# Designing a minibinder for a PqqD family protein

The target is a PqqD family protein from Mediterraneibacter, or possibly one domain of it. Its binding site spans several strands, their neighbouring loops and a group of helices.

Target sequence: MKLKKGYIMKELAGRYVVLPVGGEPEEFQGMIQMNVTGGFLWECLSEERTKQELIDLFLEKYDASREDAEADVNTFIENLSKAGILEV

Starting binder, 90 residues: SKKFFDFIIYPEGEVKKSFDTIFDVLLSVAKDPKNPDNIKIFKYLKRAIRKNLGDEFVNALKFKGEELYKEGKITLEDYKKLIDLLNEIQ

The binder's N-terminal loop rests against the target's helices, near Thr37, Phe58 and Asp72. A binder strand then pairs with the target strand carrying Met31 and Gln33, while two binder helices cover the target's sheet around Val17 and Leu19.

All structures and effects described here are computed predictions, not measurements. Each round makes one or more substitutions in the working design, the best binder so far, and is judged against it.

## The N-terminal loop and the paired strand

Round 1. I only have budget for variants predicted to improve binding. Does Lys3 to Asn qualify?

Result: It doesn't; predicted binding is flat. Lysine at this loop position only grazes target Asp72, and asparagine does the same. The positive charge seems to contribute little, despite the acid nearby.

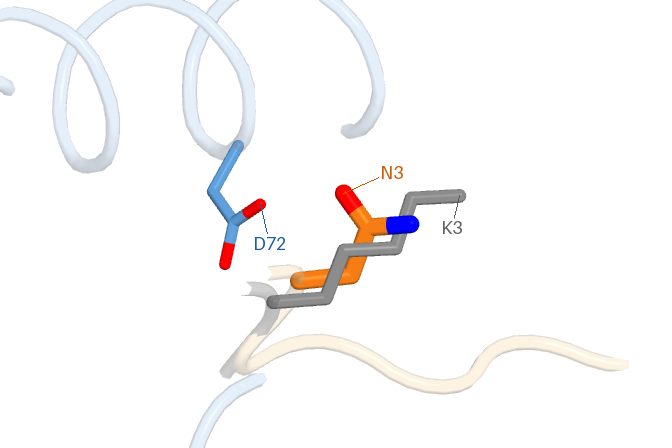
Binder Lys3 to Asn, with the old side chain in gray, the new one in orange and target Asp72 in blue. In every panel, a dashed line is a polar contact in that particular model; the text follows the consensus of the predictions, so the two can differ.

Round 2. If Pro11 to Leu were adopted, would it be worth keeping?

Result: Not especially; modelled binding barely changes. The proline sits in the loop after the binder's strand and brushes target Gly30. Leucine finds no lasting partner, so its larger hydrophobic surface appears to go unused.

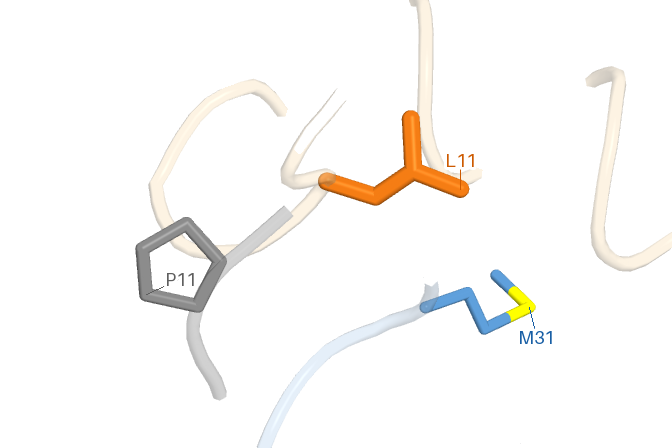
Pro11 to Leu near target Met31, with the old binder laid onto the new pose.

Round 3. What is the expected binding outcome of Ile9 to Ser together with Asp37 to Glu?

Result: Probably unchanged binding. On the binder's strand, Ile9 lies against target Phe28 and Ile32, which the small, polar serine hardly reaches. Binder Phe7 picks up target Ile32 and Leu80, perhaps compensating. In the binder's second helix, either acid at position 37 touches target Ile8.

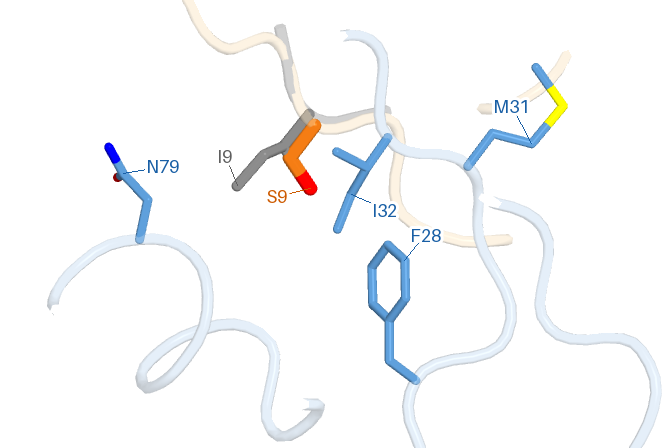
Ile9 to Ser, with target Phe28, Met31, Ile32 and Asn79.

Round 4. Does Lys3 to Arg earn a place in a budget reserved for better binders?

Result: It doesn't; computed binding stays level. Arginine turns a glancing contact with target Asp72 into a salt bridge and adds a hydrogen bond to target Thr75. Such polar pairings compete with water, which may be why they bring no clear gain.

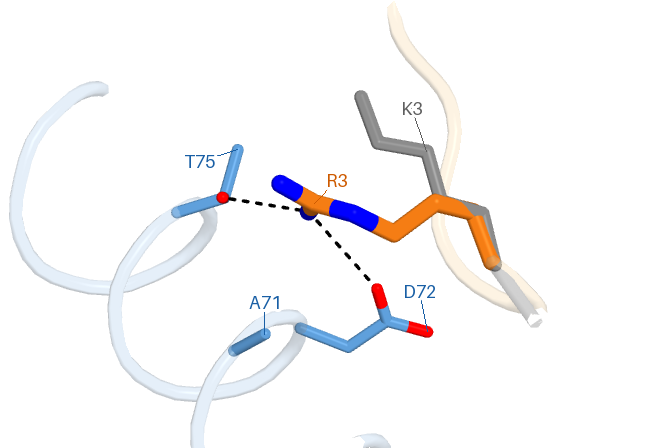
Lys3 to Arg, with target Ala71, Asp72 and Thr75.

Round 5. Would Tyr10 to Met, combined with Asp20 to Gln, be worth keeping?

Result: No, predicted binding declines. Methionine preserves the strand's backbone hydrogen bond and packing with target Met31, and also reaches target Gln33. In the binder's first helix, Asp20 has no stable partner, while glutamine skims target Arg15. Removing a negative charge near that arginine could matter, as could binder Ile9 losing its contact with target Ile32, but neither substitution is tested alone.

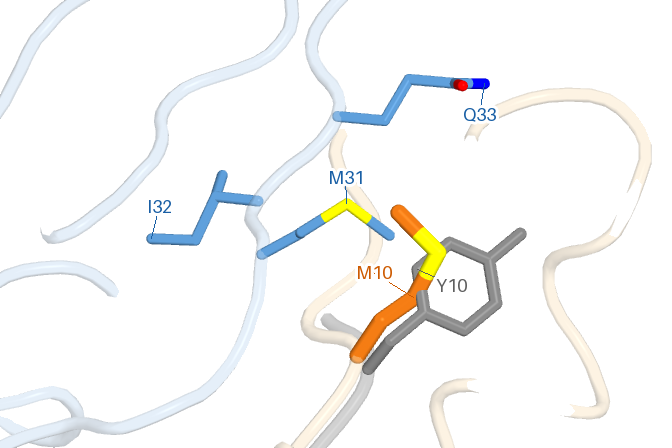
Tyr10 to Met, with target Met31, Ile32 and Gln33.

## The face and edge of the target's sheet

Round 6. What should we expect from Ser18 to Met with Ser28 to Lys?

Result: Probably much weaker binding. Both serines lie in the binder's first helix, where Ser18 lightly touches target Met31 and Ser28 hydrogen-bonds to target Lys10. The variant cannot be placed reliably on the target, so its contacts are unknown. One lysine might repel the other, or methionine might crowd a tight space; either substitution could be responsible.

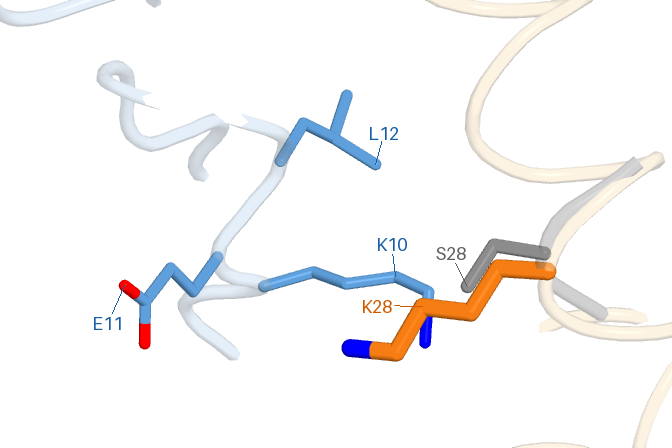
Ser28 to Lys near target Lys10, Glu11 and Leu12, with the variant laid onto the earlier design's pose.

Round 7. If only gains in binding justify the expense, does Ile9 to Trp qualify?

Result: It doesn't; predicted binding holds steady. The large ring keeps the contact with target Ile32 and trades target Phe28 for Ala83. Taken with the serine in round 3, this suggests that binder position 9 tolerates very different sizes.

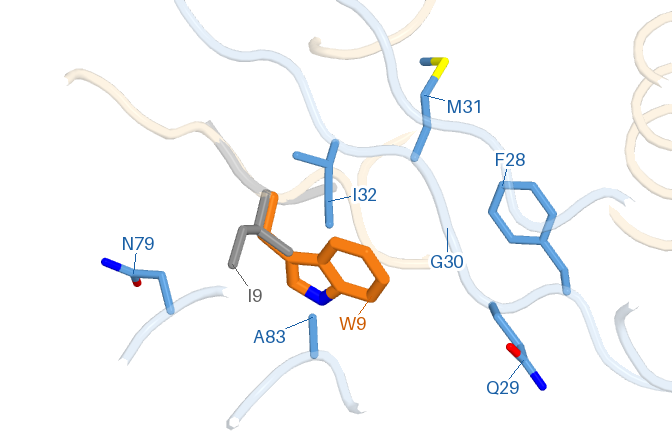
Ile9 to Trp, with target residues including Phe28, Ile32 and Ala83.

Round 8. If Tyr10 to Val were adopted, would it help binding?

Result: Not especially; the prediction hardly moves. Valine, well suited to strands, retains both the backbone hydrogen bond and the packing with target Met31. The aromatic ring therefore looks dispensable, and its loss alone is unlikely to explain round 5.

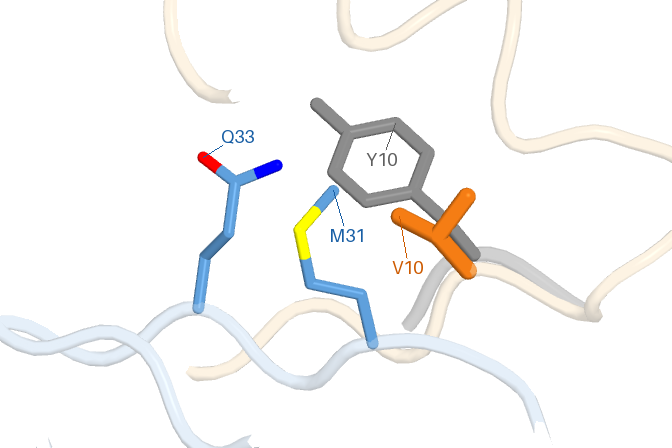
Tyr10 to Val, with target Met31 and Gln33.

## The margins of the interface

Round 9. What is the expected outcome of Lys3 to Met?

Result: Probably unchanged binding. Like lysine, methionine makes only faint contact with target Asp72. The binder's loop sheds some contacts, including that of Phe4 with target Tyr62, at no evident cost. Polar, charged and hydrophobic residues have now fared alike at position 3.

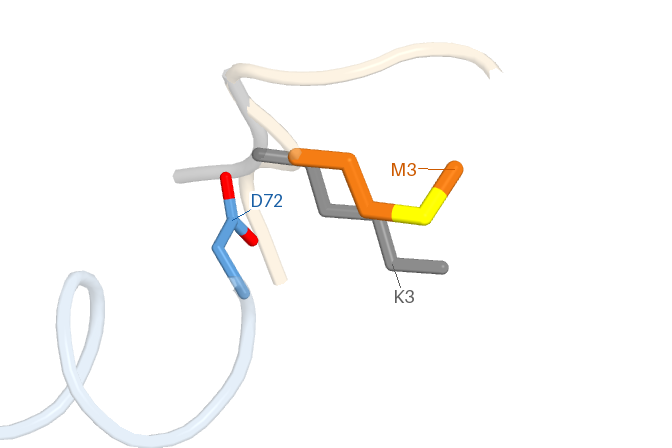
Lys3 to Met beside target Asp72.

Round 10. I can only afford variants expected to bind better. Is Asp37 to Tyr one of them?

Result: It isn't; modelled binding is flat. Tyrosine leans on target Ile8 from the second helix, just as aspartate does. This contact seems indifferent to whether the side chain is acidic or aromatic. The starting binder remains the working design.

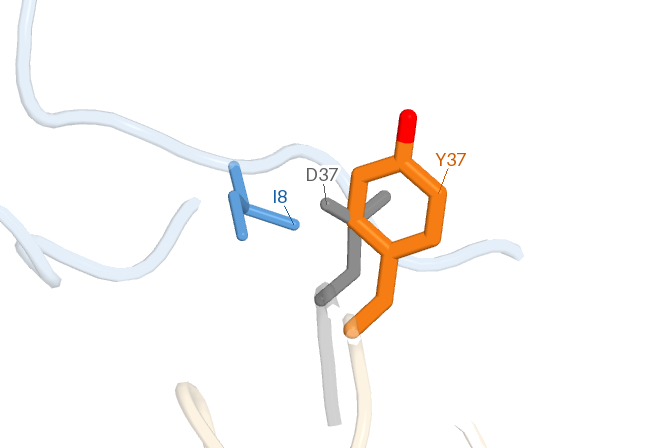
Asp37 to Tyr beside target Ile8.

## The target's helices and the adjoining strand

Round 11. Would Phe7 to Leu be worth keeping for binding purposes?

Result: Yes, predicted binding improves greatly, and Leu7 enters the working design. Both side chains reach from the binder's strand to target Met34 and Asn79, where a target strand meets a helix. The smaller, more flexible leucine may fit this junction better, though its unchanged partners do not explain so large a gain. The binder's second helix also gains contacts: Tyr44 with target Met31, Leu45 with target Leu19, and a hydrogen bond from Arg47 to target Gln29.

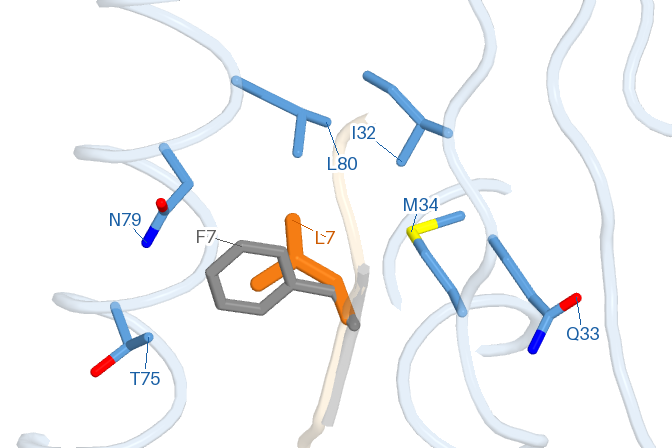
Phe7 to Leu, with target residues including Ile32, Met34, Asn79 and Leu80.

Round 12. How is binding expected to respond to Phe4 to Pro?

Result: It probably diminishes. In the binder's loop, the Phe4 ring nestles against target Phe58, Tyr62 and Ala64, while its backbone hydrogen-bonds to target Asn35, Thr37 and Asp72. Proline keeps only the bond to Asn35. It lacks both an aromatic ring and a backbone NH, and new contacts from binder Lys2 and Lys3 apparently cannot make up the difference.

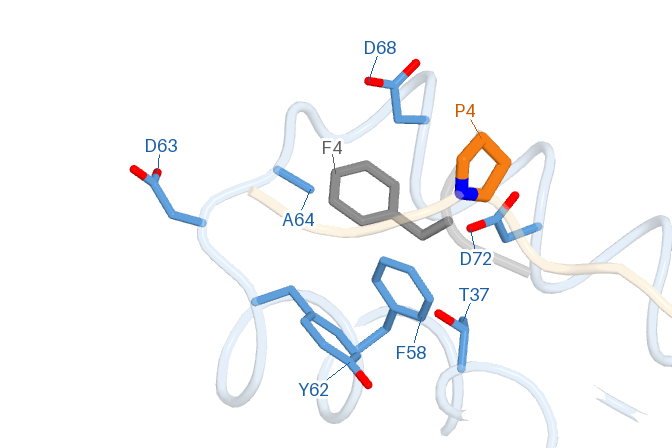
Phe4 to Pro, with target residues including Thr37, Phe58, Tyr62, Ala64 and Asp72.

Round 13. On the same tight budget, does Val15 to Ile with Ser18 to Gly qualify?

Result: It qualifies; predicted binding goes up, and both substitutions are carried forward. In the binder's first helix, Val15 scarcely reaches target Gly30 and Met31, whereas the longer isoleucine settles against Met31. Glycine, like serine, only grazes that methionine. Extra hydrophobic contact, extra room at position 18, or both could account for the gain.

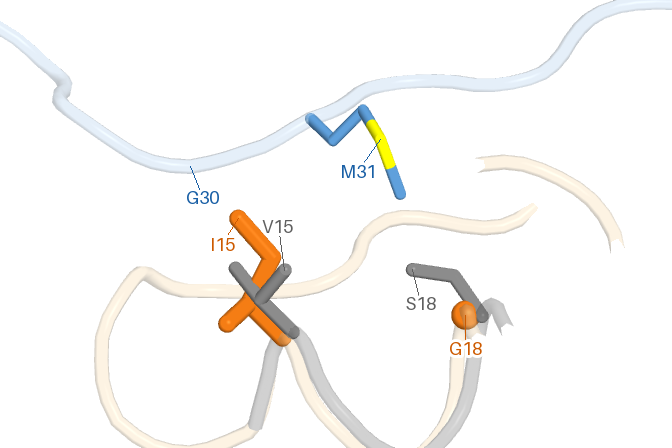
Val15 to Ile and Ser18 to Gly, with target Gly30 and Met31.

Round 14. If Phe5 to Leu were adopted, would it deserve to stay?

Result: Yes, computed binding improves, and Leu5 joins the working design. This loop residue gives up target Met34 and Gly38 but still lies against target Thr37, Asp72, Thr75 and Phe76, with its backbone bond to Asp72 intact. Binder Phe4, Asp6 and Leu7 gain packing against target Thr37, Asn35 and Leu80, respectively. A less bulky hydrophobic residue plausibly lets the whole segment sit more snugly.

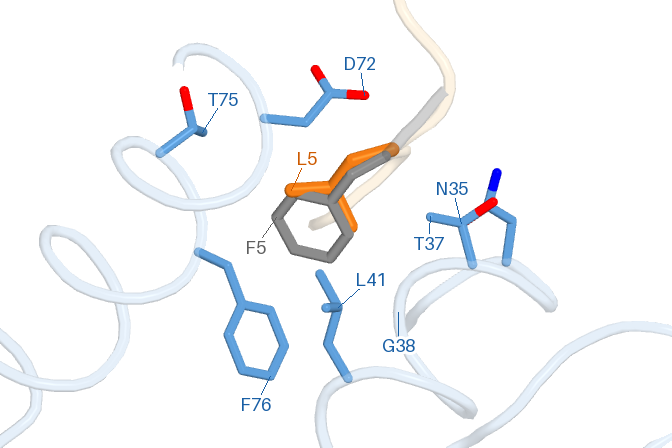
Phe5 to Leu, with target residues including Thr37, Gly38, Asp72, Thr75 and Phe76.

Round 15. What is the expected outcome of Leu5 to Ser together with Ile22 to Met?

Result: Probably diminished binding. Serine adds a hydrogen bond to target Asp72 but loses leucine's packing against target Asp72, Thr75 and Phe76, and binder Phe4 loses packing with target Thr37 and Tyr62. In the first helix, either residue at position 22 contacts target Met31. Lost hydrophobic contact at position 5 seems the likelier cause, although the two substitutions are not separated.

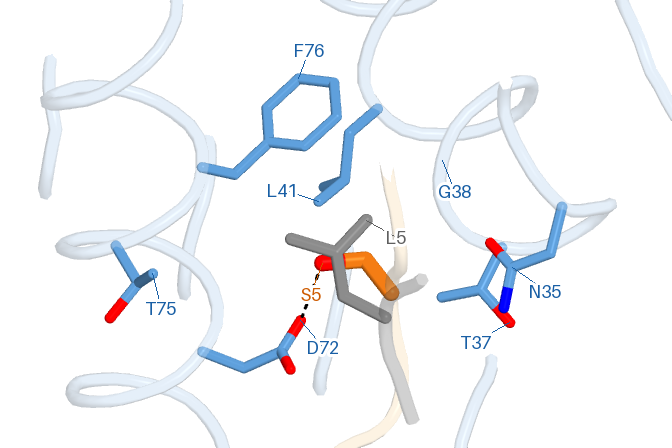
Leu5 to Ser, with target residues including Thr37, Asp72, Thr75 and Phe76.

Round 16. With funds for stronger binders only, does Ile8 to Lys plus Asp37 to Glu make the cut?

Result: It doesn't; predicted binding is about the same. Binder position 8 pairs with target Gln33 through its backbone, which lysine can do as well as isoleucine. Glutamate at binder position 37 again preserves the contact with the target's own Ile8.

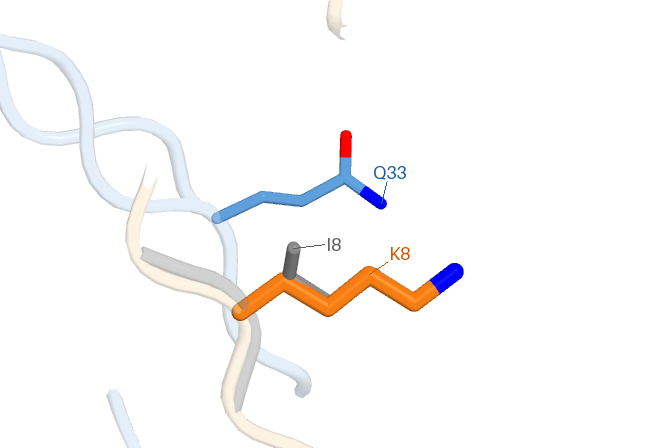
Binder Ile8 to Lys beside target Gln33.

Round 17. Would Lys2 to Met be worth adopting?

Result: Not especially; modelled binding barely shifts. This loop residue hydrogen-bonds to target Asp68 through its backbone before and after, so its side chain probably matters little. Binder Phe4 loses packing with target Thr37, and binder Arg47 its bond to target Gln29, without an apparent penalty.

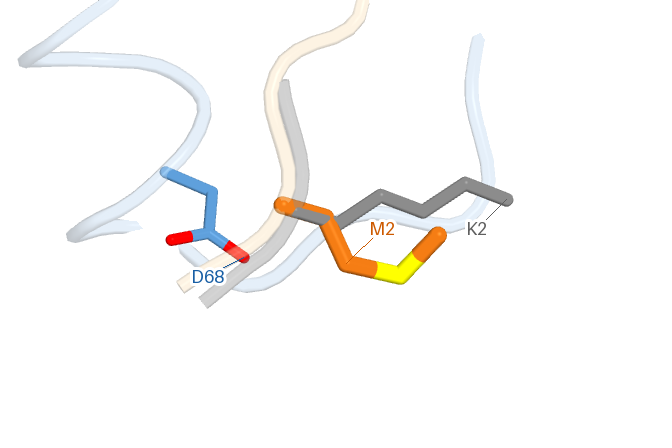
Lys2 to Met beside target Asp68.

## The whole interface

The best design of the series comes from round 14 and carries Phe5 to Leu, Phe7 to Leu, Val15 to Ile and Ser18 to Gly. It ranks far above the start in predicted binding, and its interface is modelled with confidence.

Final sequence: SKKFLDLIIYPEGEIKKGFDTIFDVLLSVAKDPKNPDNIKIFKYLKRAIRKNLGDEFVNALKFKGEELYKEGKITLEDYKKLIDLLNEIQ

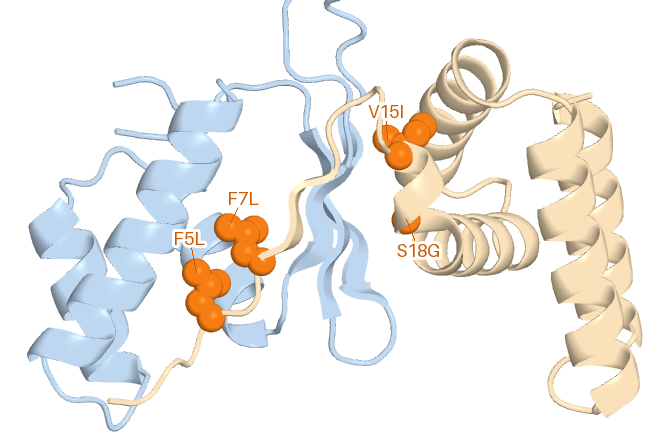
The final complex, with the target in pale blue, the binder in pale orange and side chains that differ from the start as orange spheres.

The predictions favor a binder that lays well-fitted hydrophobic side chains against the target's helices. That means phenylalanine at binder position 4, beside target Phe58 and Tyr62, and leucine in preference to phenylalanine at positions 5 and 7, with position 7 giving the largest gain. Binder positions 8 and 10 hold the target's Gln33 and Met31 through backbone bonds and accept some side-chain variety.

In the binder's first helix, the predictions favor Ile15 together with Gly18, near target Gly30 and Met31. The second helix covers the target's sheet with Ile41 and Tyr44, whose alternatives are untested. Binder positions 2, 3, 9, 11 and 37 respond little to the substitutions tried, even when a salt bridge appears.

The choices to avoid are proline at position 4 and three binder pairs whose members are never tried alone: Ser5 with Met22, Met10 with Gln20 and, above all, Met18 with Lys28.